Interviewer: One histidine stands out on this target: it sits on a helix, beside a greasy groove, and can both stack and hydrogen-bond. The target is a nucleotidyltransferase family protein from an Omnitrophica bacterium.
Target sequence: MSRYDVFHLVSREFSKARINHVLIGGFAVNFHQYSRNTGDVDFLMAEKDYEKALPLLEKGGYKEMVRQPLFARLKNEDPGMMDVDIMFVDEPTFEGIFKEGKRAKIEDVEFVVPSLNHLLALKLHSLKHNPRRLAPDLVDLDNLVKINQIDVRSKEFRELCLKFGTSEIYEALLGGQGYGKIKLPGF
Starting binder, 67 residues: MITFKELEKKYEEAIKAIYKSYLSEDEKDNNYYAVSNVLVFNAFEGNGEELEKVLDKIEKKFDKEEQ

Structure prediction before any mutation:
Amino acid sequence: MSRYDVFHLVSREFSKARINHVLIGGFAVNFHQYSRNTGDVDFLMAEKDYEKALPLLEKGGYKEMVRQPLFARLKNEDPGMMDVDIMFVDEPTFEGIFKEGKRAKIEDVEFVVPSLNHLLALKLHSLKHNPRRLAPDLVDLDNLVKINQIDVRSKEFRELCLKFGTSEIYEALLGGQGYGKIKLPGF
Amino acid sequence: MITFKELEKKYEEAIKAIYKSYLSEDEKDNNYYAVSNVLVFNAFEGNGEELEKVLDKIEKKFDKEEQ
Repeated sequence: MSRYDVFHLVSREFSKARINHVLIGGFAVNFHQYSRNTGDVDFLMAEKDYEKALPLLEKGGYKEMVRQPLFARLKNEDPGMMDVDIMFVDEPTFEGIFKEGKRAKIEDVEFVVPSLNHLLALKLHSLKHNPRRLAPDLVDLDNLVKINQIDVRSKEFRELCLKFGTSEIYEALLGGQGYGKIKLPGF
Repeated sequence: MITFKELEKKYEEAIKAIYKSYLSEDEKDNNYYAVSNVLVFNAFEGNGEELEKVLDKIEKKFDKEEQ
């Protein structure tokens, strides 16, 4: 059984049940910048839809190992299948993310992934609040900026950095693109 | 759309569950990261500054209890 069989399971079963979902995490980052290995699969859905999704995942061999107010973590009985994490938001929030999402082909299966701006917000917030992730999040953020040709001087980008990151992070990103005094470590 | 108070309660419950768990520090960090992603998704569609303040308040509350 392929480690990627979860994509086919989710795509088929959730589509049949009309459960909208957004592929997030490492596979969504890979869509927006470059391919890299990732060890689990992450999804976002409306919390009320998870109650319908869980039995379908269980039928596919998954067991809910962790249930928290904002996410669940599932493992398959087949160790060849990747772990699944599902994050919950309310329906209006989910619809906003889904509407702005991009269609991507991941392992020959079509998914909705978050917009570039949503991924930038996630990386900015992580960089702001988690010193242990400074190096990997900084690399991802700089790559997203470069590969997607983001104008770091735009009002939109500045507002995003200030909303989810810090002015210091914004200044460092300007410096990494040659417009400021401050360079981020390793750039 | 749920109320801000309902959102605040959900985030507090999630952080409390992680904080009081017997998980390793690396596992707790992974779970805090998951909660932070949900916070960012909610904040992107709404007022992120208010949700960030709530997260900071809850984290400080649990730090005080540990002392």
That histidine is target H118. What meets it at the start?

Designer: The binder's middle helix, helix 2. Binder F41 and F44 pack on H118, and binder E45 hydrogen-bonds to it. Helices 1 and 3 flank that contact. One caution: the structures are model-generated, and the binding effects are predictions scored from them, not measurements.

Interviewer: Start with A34L, in helix 2. Binder A34 packs only on target F71. If you can, please tell me: does this variant become less sticky toward the target?

Designer: No, it is predicted to be stickier, a plain gain, so A34L enters the template. L34 packs on target F71, R73, D85 and M87. The larger nonpolar side chain probably covers more surface, and the gain comes even though binder D26 and D29 lose their modelled salt bridges to target R132.

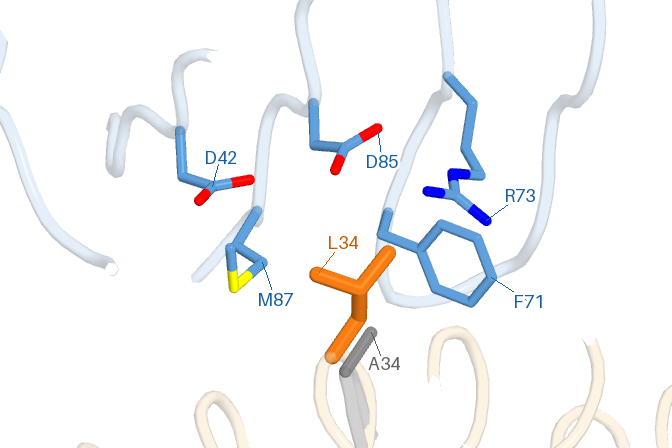
A34L in close-up, with the old side chain gray, the new one orange, and target residues D42, F71, R73, D85 and M87 blue. Only one of the repeated predictions is pictured each time, with dashes for its possible hydrogen bonds; some don't hold up in repeat predictions, and the text doesn't count them.

Interviewer: Next, four mutations together: M1Q, D29E, L34I and F44E. M1 packs on target P92, D29 only grazes R133, L34 has the contacts you just gave, and F44 packs on target N117, H118, L160 and F164. Explain what this does to binding.

Designer: It is predicted to impair binding severely, and the template stays as it was. The model finds no dependable placement for the variant, so there are no new contacts to read. F44E puts a negative charge where an aromatic ring met a largely nonpolar patch, a likely problem, but the four effects can't be separated.

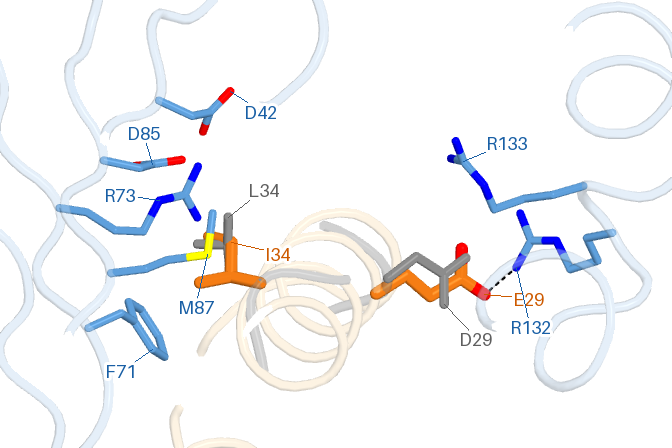
L34I and D29E in close-up, with target residues D42, F71, R73, D85, M87, R132 and R133.

Interviewer: Then I2D, K10F, A14L and N31E. The backbone of I2 hydrogen-bonds to target D90, and its side chain packs there. K10 forms a salt bridge with target E47 and packs on L70, A14 lies near Q68, and N31 packs on F71 and hydrogen-bonds to R73. Relative to the template, is this a tighter or a looser binder?

Designer: Looser by a wide margin, as predicted, and none of the four is kept. Again the modelled interface is too uncertain to assign contacts. I2D would bring an acid close to target D90, so repulsion may contribute, though the blame can't be pinned on one mutation.

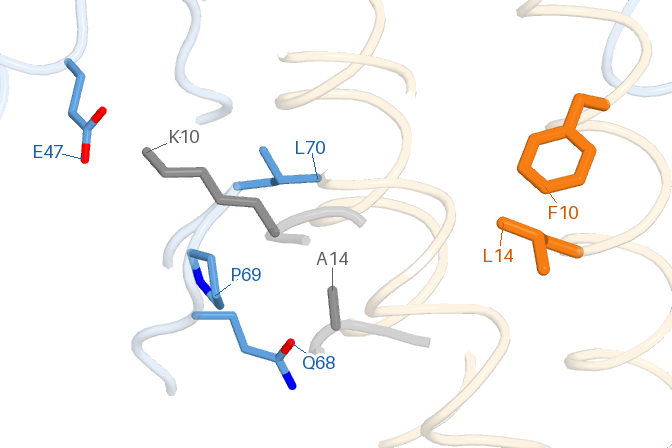
K10F and A14L, with the variant laid onto the earlier design's pose near target residues E47, Q68, P69 and L70.

Interviewer: Now N31V, S36K, N37G and F44L, all in helix 2. N31 and F44 have the contacts already described, S36 brushes target H125, and N37 packs on target M87 and L122. Does the group leave binding unchanged?

Designer: No, predicted binding goes down, and steeply. The template is retained, and the model can't settle on a pose. Glycine at 37 has no side chain to cover M87 and L122 and tends to loosen a helix, which may be part of the trouble. The other three changes remain possible causes.

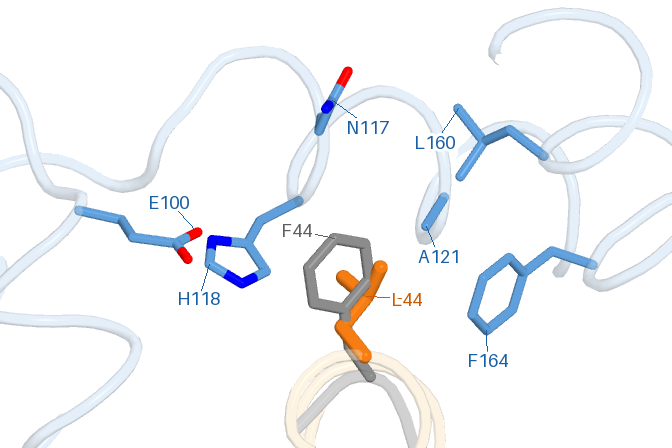
F44L in close-up, with target residues E100, N117, H118, A121, L160 and F164.

Interviewer: Y32W comes alone. Binder Y32, in helix 2, has no steady target contact. Could you give me your best estimate of whether the mutation strengthens, weakens or preserves binding?

Designer: Strengthens, by this computed estimate, and plainly; W32 joins the template. Yet W32 makes no steady contact either. Elsewhere, D26 and D29 regain salt bridges to target R132 and L39 packs on H125, while V35 loses F71 and E45 loses T93 and G96. Those mixed changes don't clearly explain the gain.

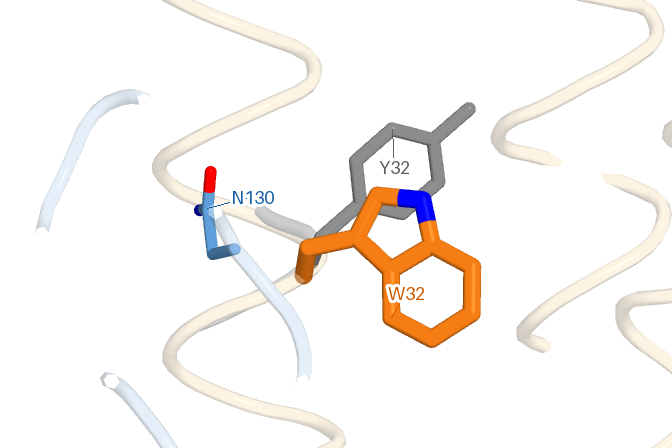
Y32W in close-up, with target residue N130.

Interviewer: Another set: Y11F, E13H, F41G and E59K. Y11 packs on target L70, E13 on P69, and F41 on I24, L44, I97 and L122, while E59 barely reaches H129. Is this variant less sticky?

Designer: Yes, much less sticky by prediction, so the template doesn't change. No reliable set of contacts emerges. F41G removes a whole aromatic side chain from a mostly nonpolar pocket, a plausible major loss, but the set doesn't isolate it.

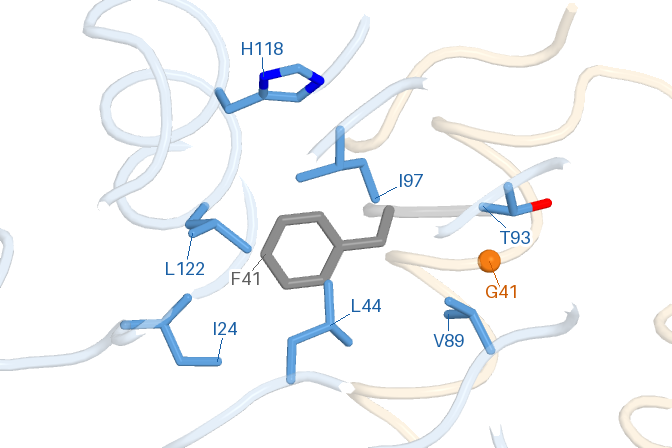
F41G, with the variant laid onto the earlier design's pose near target residues I24, L44, V89, T93, I97, H118 and L122.

Interviewer: Now E8D, S36N, N42Y and F44M. E8 has no steady contact, S36 hydrogen-bonds to target H125, and N42 lies near V89 and T93. F44 packs on N117, H118, A121 and F164, and its backbone hydrogen-bonds to K163. What does the combination do?

Designer: It is predicted to enhance binding, a plain improvement, and all four mutations are carried forward. D8 forms a salt bridge with target K128 and hydrogen-bonds to H125 and H129. The N36 side chain bonds to H125 and to the backbone of L122 and S126. Y42 packs on V89, D90 and T93 and bonds to the backbone of D90. M44 keeps the packing of F44 but not the K163 bond.

The binder also shifts: F4 now packs on K163 and F164, and Y11 on H125, while I2 leaves D90 and K10 leaves E47. The added polar and charged pairings probably help, but the credit is shared.

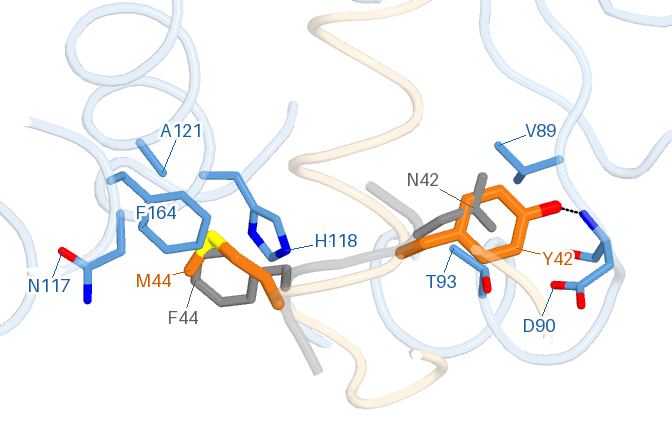
F44M and N42Y in close-up, with target residues V89, D90, T93, N117, H118, A121 and F164.

Interviewer: From that template, D29T, F41N, A43T and M44E. D29 touches nothing steadily, F41 packs on target L44, M87, I97, H118 and L122, A43 packs on F164, and M44 has the contacts you listed. Tighter or looser?

Designer: Far looser, by prediction, and the template holds. The pose is again unresolved. F41N and M44E both put polar or charged groups where the target is largely nonpolar, which may be costly, though D29T and A43T came along too.

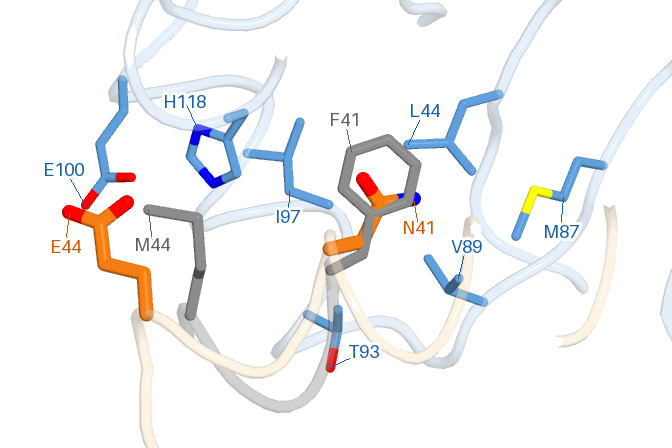
F41N and M44E, with the variant laid onto the earlier design's pose near target residues L44, M87, V89, T93, I97, E100 and H118.

Interviewer: D8E, E12K, N47D and I58Y next. D8 has its links to H125, K128 and H129, E12 packs on H129, N47 hydrogen-bonds to T93, and I58 packs on L70. Is predicted binding unchanged?

Designer: No, it goes down, plainly but less drastically than in the failures so far. The template is kept. All four new residues lack steady target contacts, although N31 gains F71 and V38 gains L70. Losing the charged and polar links of D8 may matter: E8 has the same charge but a longer side chain, and doesn't recover them here.

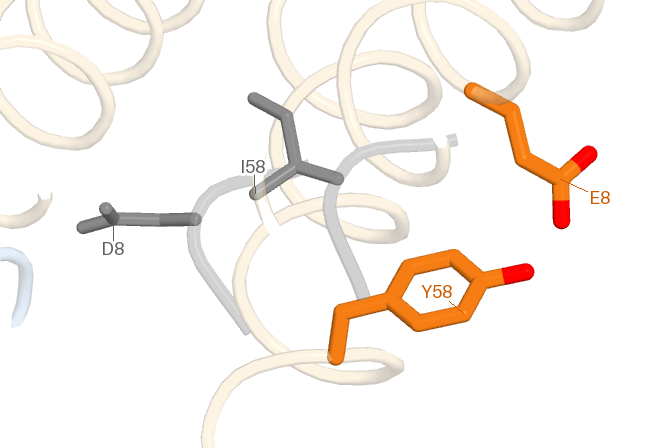
D8E and I58Y, with the old binder laid onto the new pose and no target residue close enough to be drawn.

Interviewer: Then F4L, E12K, F41Y and I58Q. F4 packs on target K163 and F164; the other three old residues have the contacts already given. What is your best estimate?

Designer: Weakens, and strongly, by this computed estimate; nothing is adopted. L4, K12 and Q58 have no steady contacts. Y41 still packs on L44, I97, H118 and L122, gaining I24 but losing M87. The binder shifts, I2 returns to D90, and D8 loses its bonds to H125, K128 and H129. The added hydroxyl of Y41 may suit this mostly nonpolar pocket poorly, but the set can't prove it.

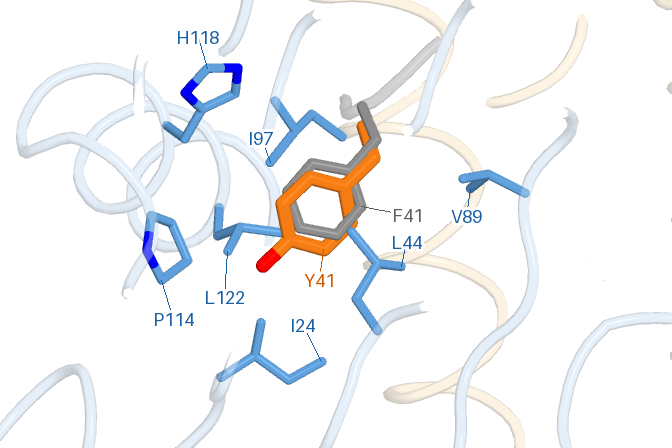
F41Y in close-up, with target residues I24, L44, V89, I97, P114, H118 and L122.

Interviewer: N30H, L39M, Y42N and M44L. N30 hydrogen-bonds to target R73 and L39 packs on H125; Y42 and M44 are as before. Less sticky?

Designer: Yes, far less sticky in the prediction, and the template stands. H30 packs on R73 and D85 and hydrogen-bonds to D85, but M39 has no steady contact. L44 keeps H118, A121 and F164 while losing N117. N42 only grazes V89 and T93; being smaller than tyrosine, it probably leaves that area undercovered. The shares of the loss stay unknown.

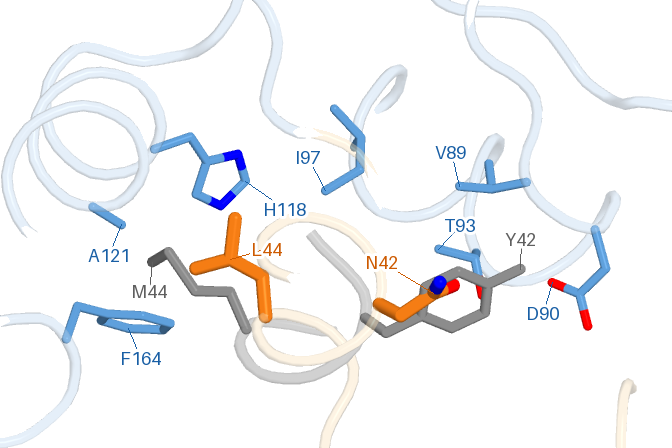
M44L and Y42N in close-up, with target residues V89, D90, T93, I97, H118, A121 and F164.

Interviewer: F4L returns, with Y11H, D29Q and N37E. Y11 now packs on target H125 and H129, D29 has no steady contact, and N37 still covers M87 and L122. Explain the effect.

Designer: It is predicted to impair binding heavily, so the template is unchanged. L4 keeps K163 but not F164, H11 barely touches the histidines, and Q29 gains a hydrogen bond to R132. E37 keeps both old contacts, yet its charge faces nonpolar M87 and L122, a possible penalty. N36 also loses its bonds to the target backbone.

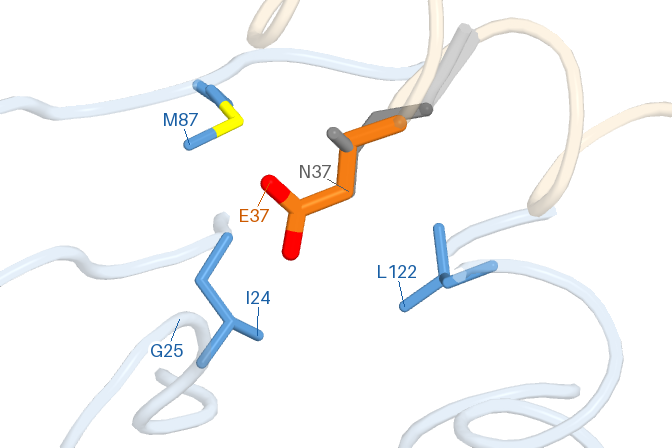
N37E in close-up, with target residues I24, G25, M87 and L122.

Interviewer: F4L again, now with Y11E, N36A and E50Q. N36 has its bonds to H125, L122 and S126, and E50 sits near target D90, like charge beside like. Tighter or looser?

Designer: Much looser, as predicted; the template survives intact. E11 hydrogen-bonds to H125 and H129, L4 keeps only K163, and Q50 barely touches D90. A36 just brushes H125: alanine's side chain can't hydrogen-bond, so those lost links may contribute. D8 loses its hydrogen bonds too, and no single mutation can be blamed.

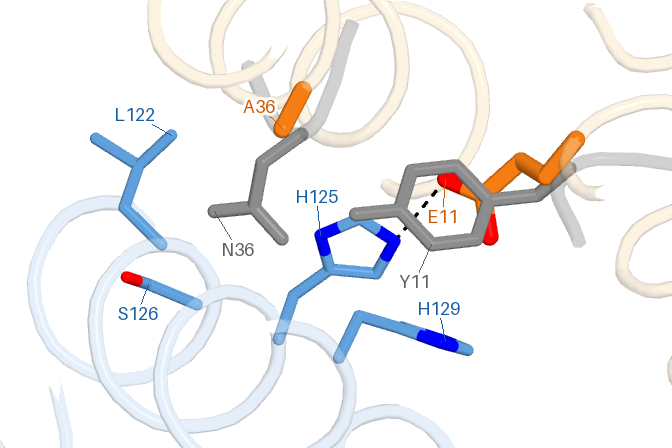
Y11E and N36A in close-up, with target residues L122, H125, S126 and H129.

Interviewer: Y11F, D29E, N31Q and K57R. Y11 packs on H125 and H129, N31 only skims Q68 and F71, and D29 and K57 have no steady contacts. Does binding stay put?

Designer: No, predicted binding goes up, a plain gain, and all four enter the template. F11 keeps both histidine contacts, while E29 and R57 still touch nothing steadily. Q31, with its longer side chain, hydrogen-bonds to target Q68, which may help. W32 also gains H129, though N36 loses its S126 backbone bond. The gain belongs to the set.

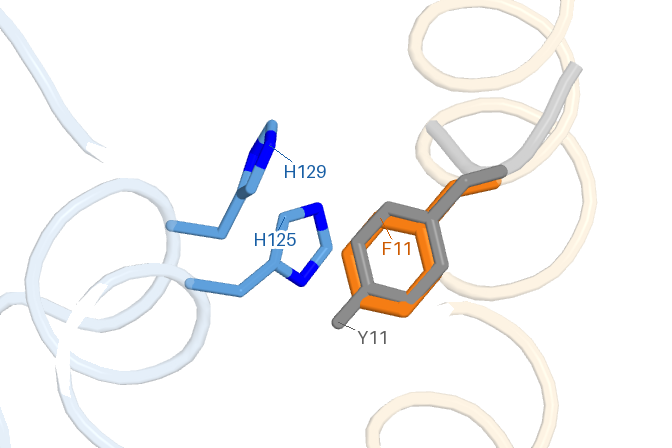
Y11F in close-up, with target residues H125 and H129.

Interviewer: And K61Y, alone in helix 3? Binder K61 barely touches target Q68 and P69. Strengthens, weakens or preserves?

Designer: Preserves, by this computed estimate, so K61 stays in the template. Y61 packs on Q68 and P69, and R57 gains a salt bridge with E47. The contacts don't explain why these additions bring no predicted gain.

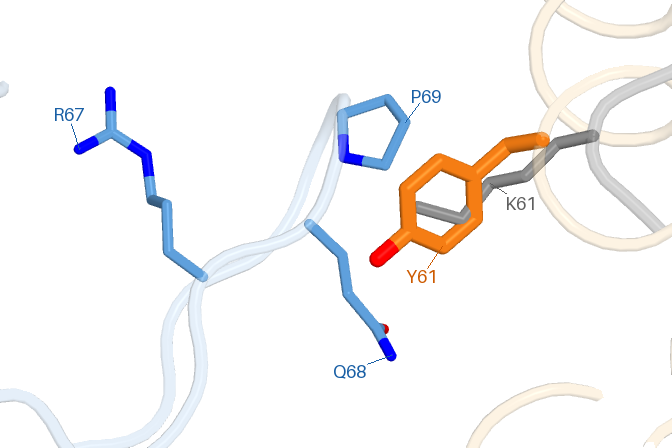
K61Y in close-up, with target residues R67, Q68 and P69.

Interviewer: Which design stands at the end?

Designer: The template with Y11F, D29E, N31Q and K57R added. It is predicted to bind far better than the start, with a confident modelled interface.
Final design: MITFKELDKKFEEAIKAIYKSYLSEDEKENQWYLVNNVLVFYAMEGNGEELEKVLDRIEKKFDKEEQ

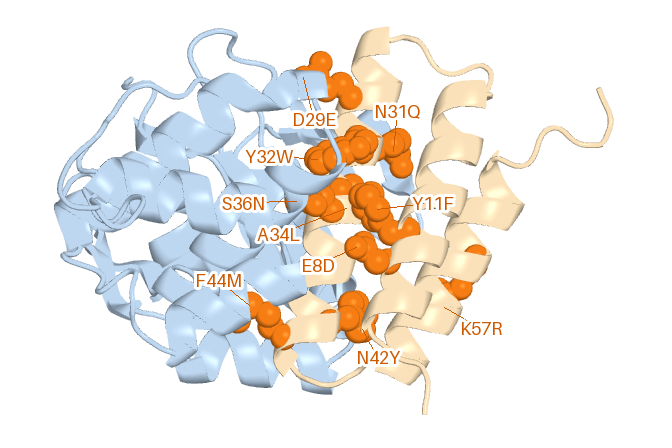
The whole final complex, target pale blue and binder pale orange, with side chains that differ from the start shown as orange spheres.

Interviewer: So what does this target want from a binder?

Designer: The predictions favor a helix with a nonpolar core. Leucine at 34 covers F71 and M87, and that mutation was tested alone. Phenylalanine at 41 fills the pocket around L44, I97, H118 and L122; glycine, asparagine and tyrosine there all appeared in much weaker sets. At 44, methionine is favored beside H118 and F164, and glutamate looks risky.

Around that core, the predictions favor side chains that pair with polar groups: aspartate at 8 for H125, K128 and H129, asparagine at 36 for H125 and nearby backbone, and tyrosine at 42 for D90. At 11, a flat aromatic ring suits the two histidines, with phenylalanine in the final design. Keep phenylalanine at 4 and asparagine at 37, since every set replacing them fell sharply. Tryptophan at 32 helped alone, for reasons the contacts leave open.

Avoid charge against the greasy groove, and avoid trimming side chains that fill it. Most of these warnings come from grouped mutations, so they are leads to test one at a time.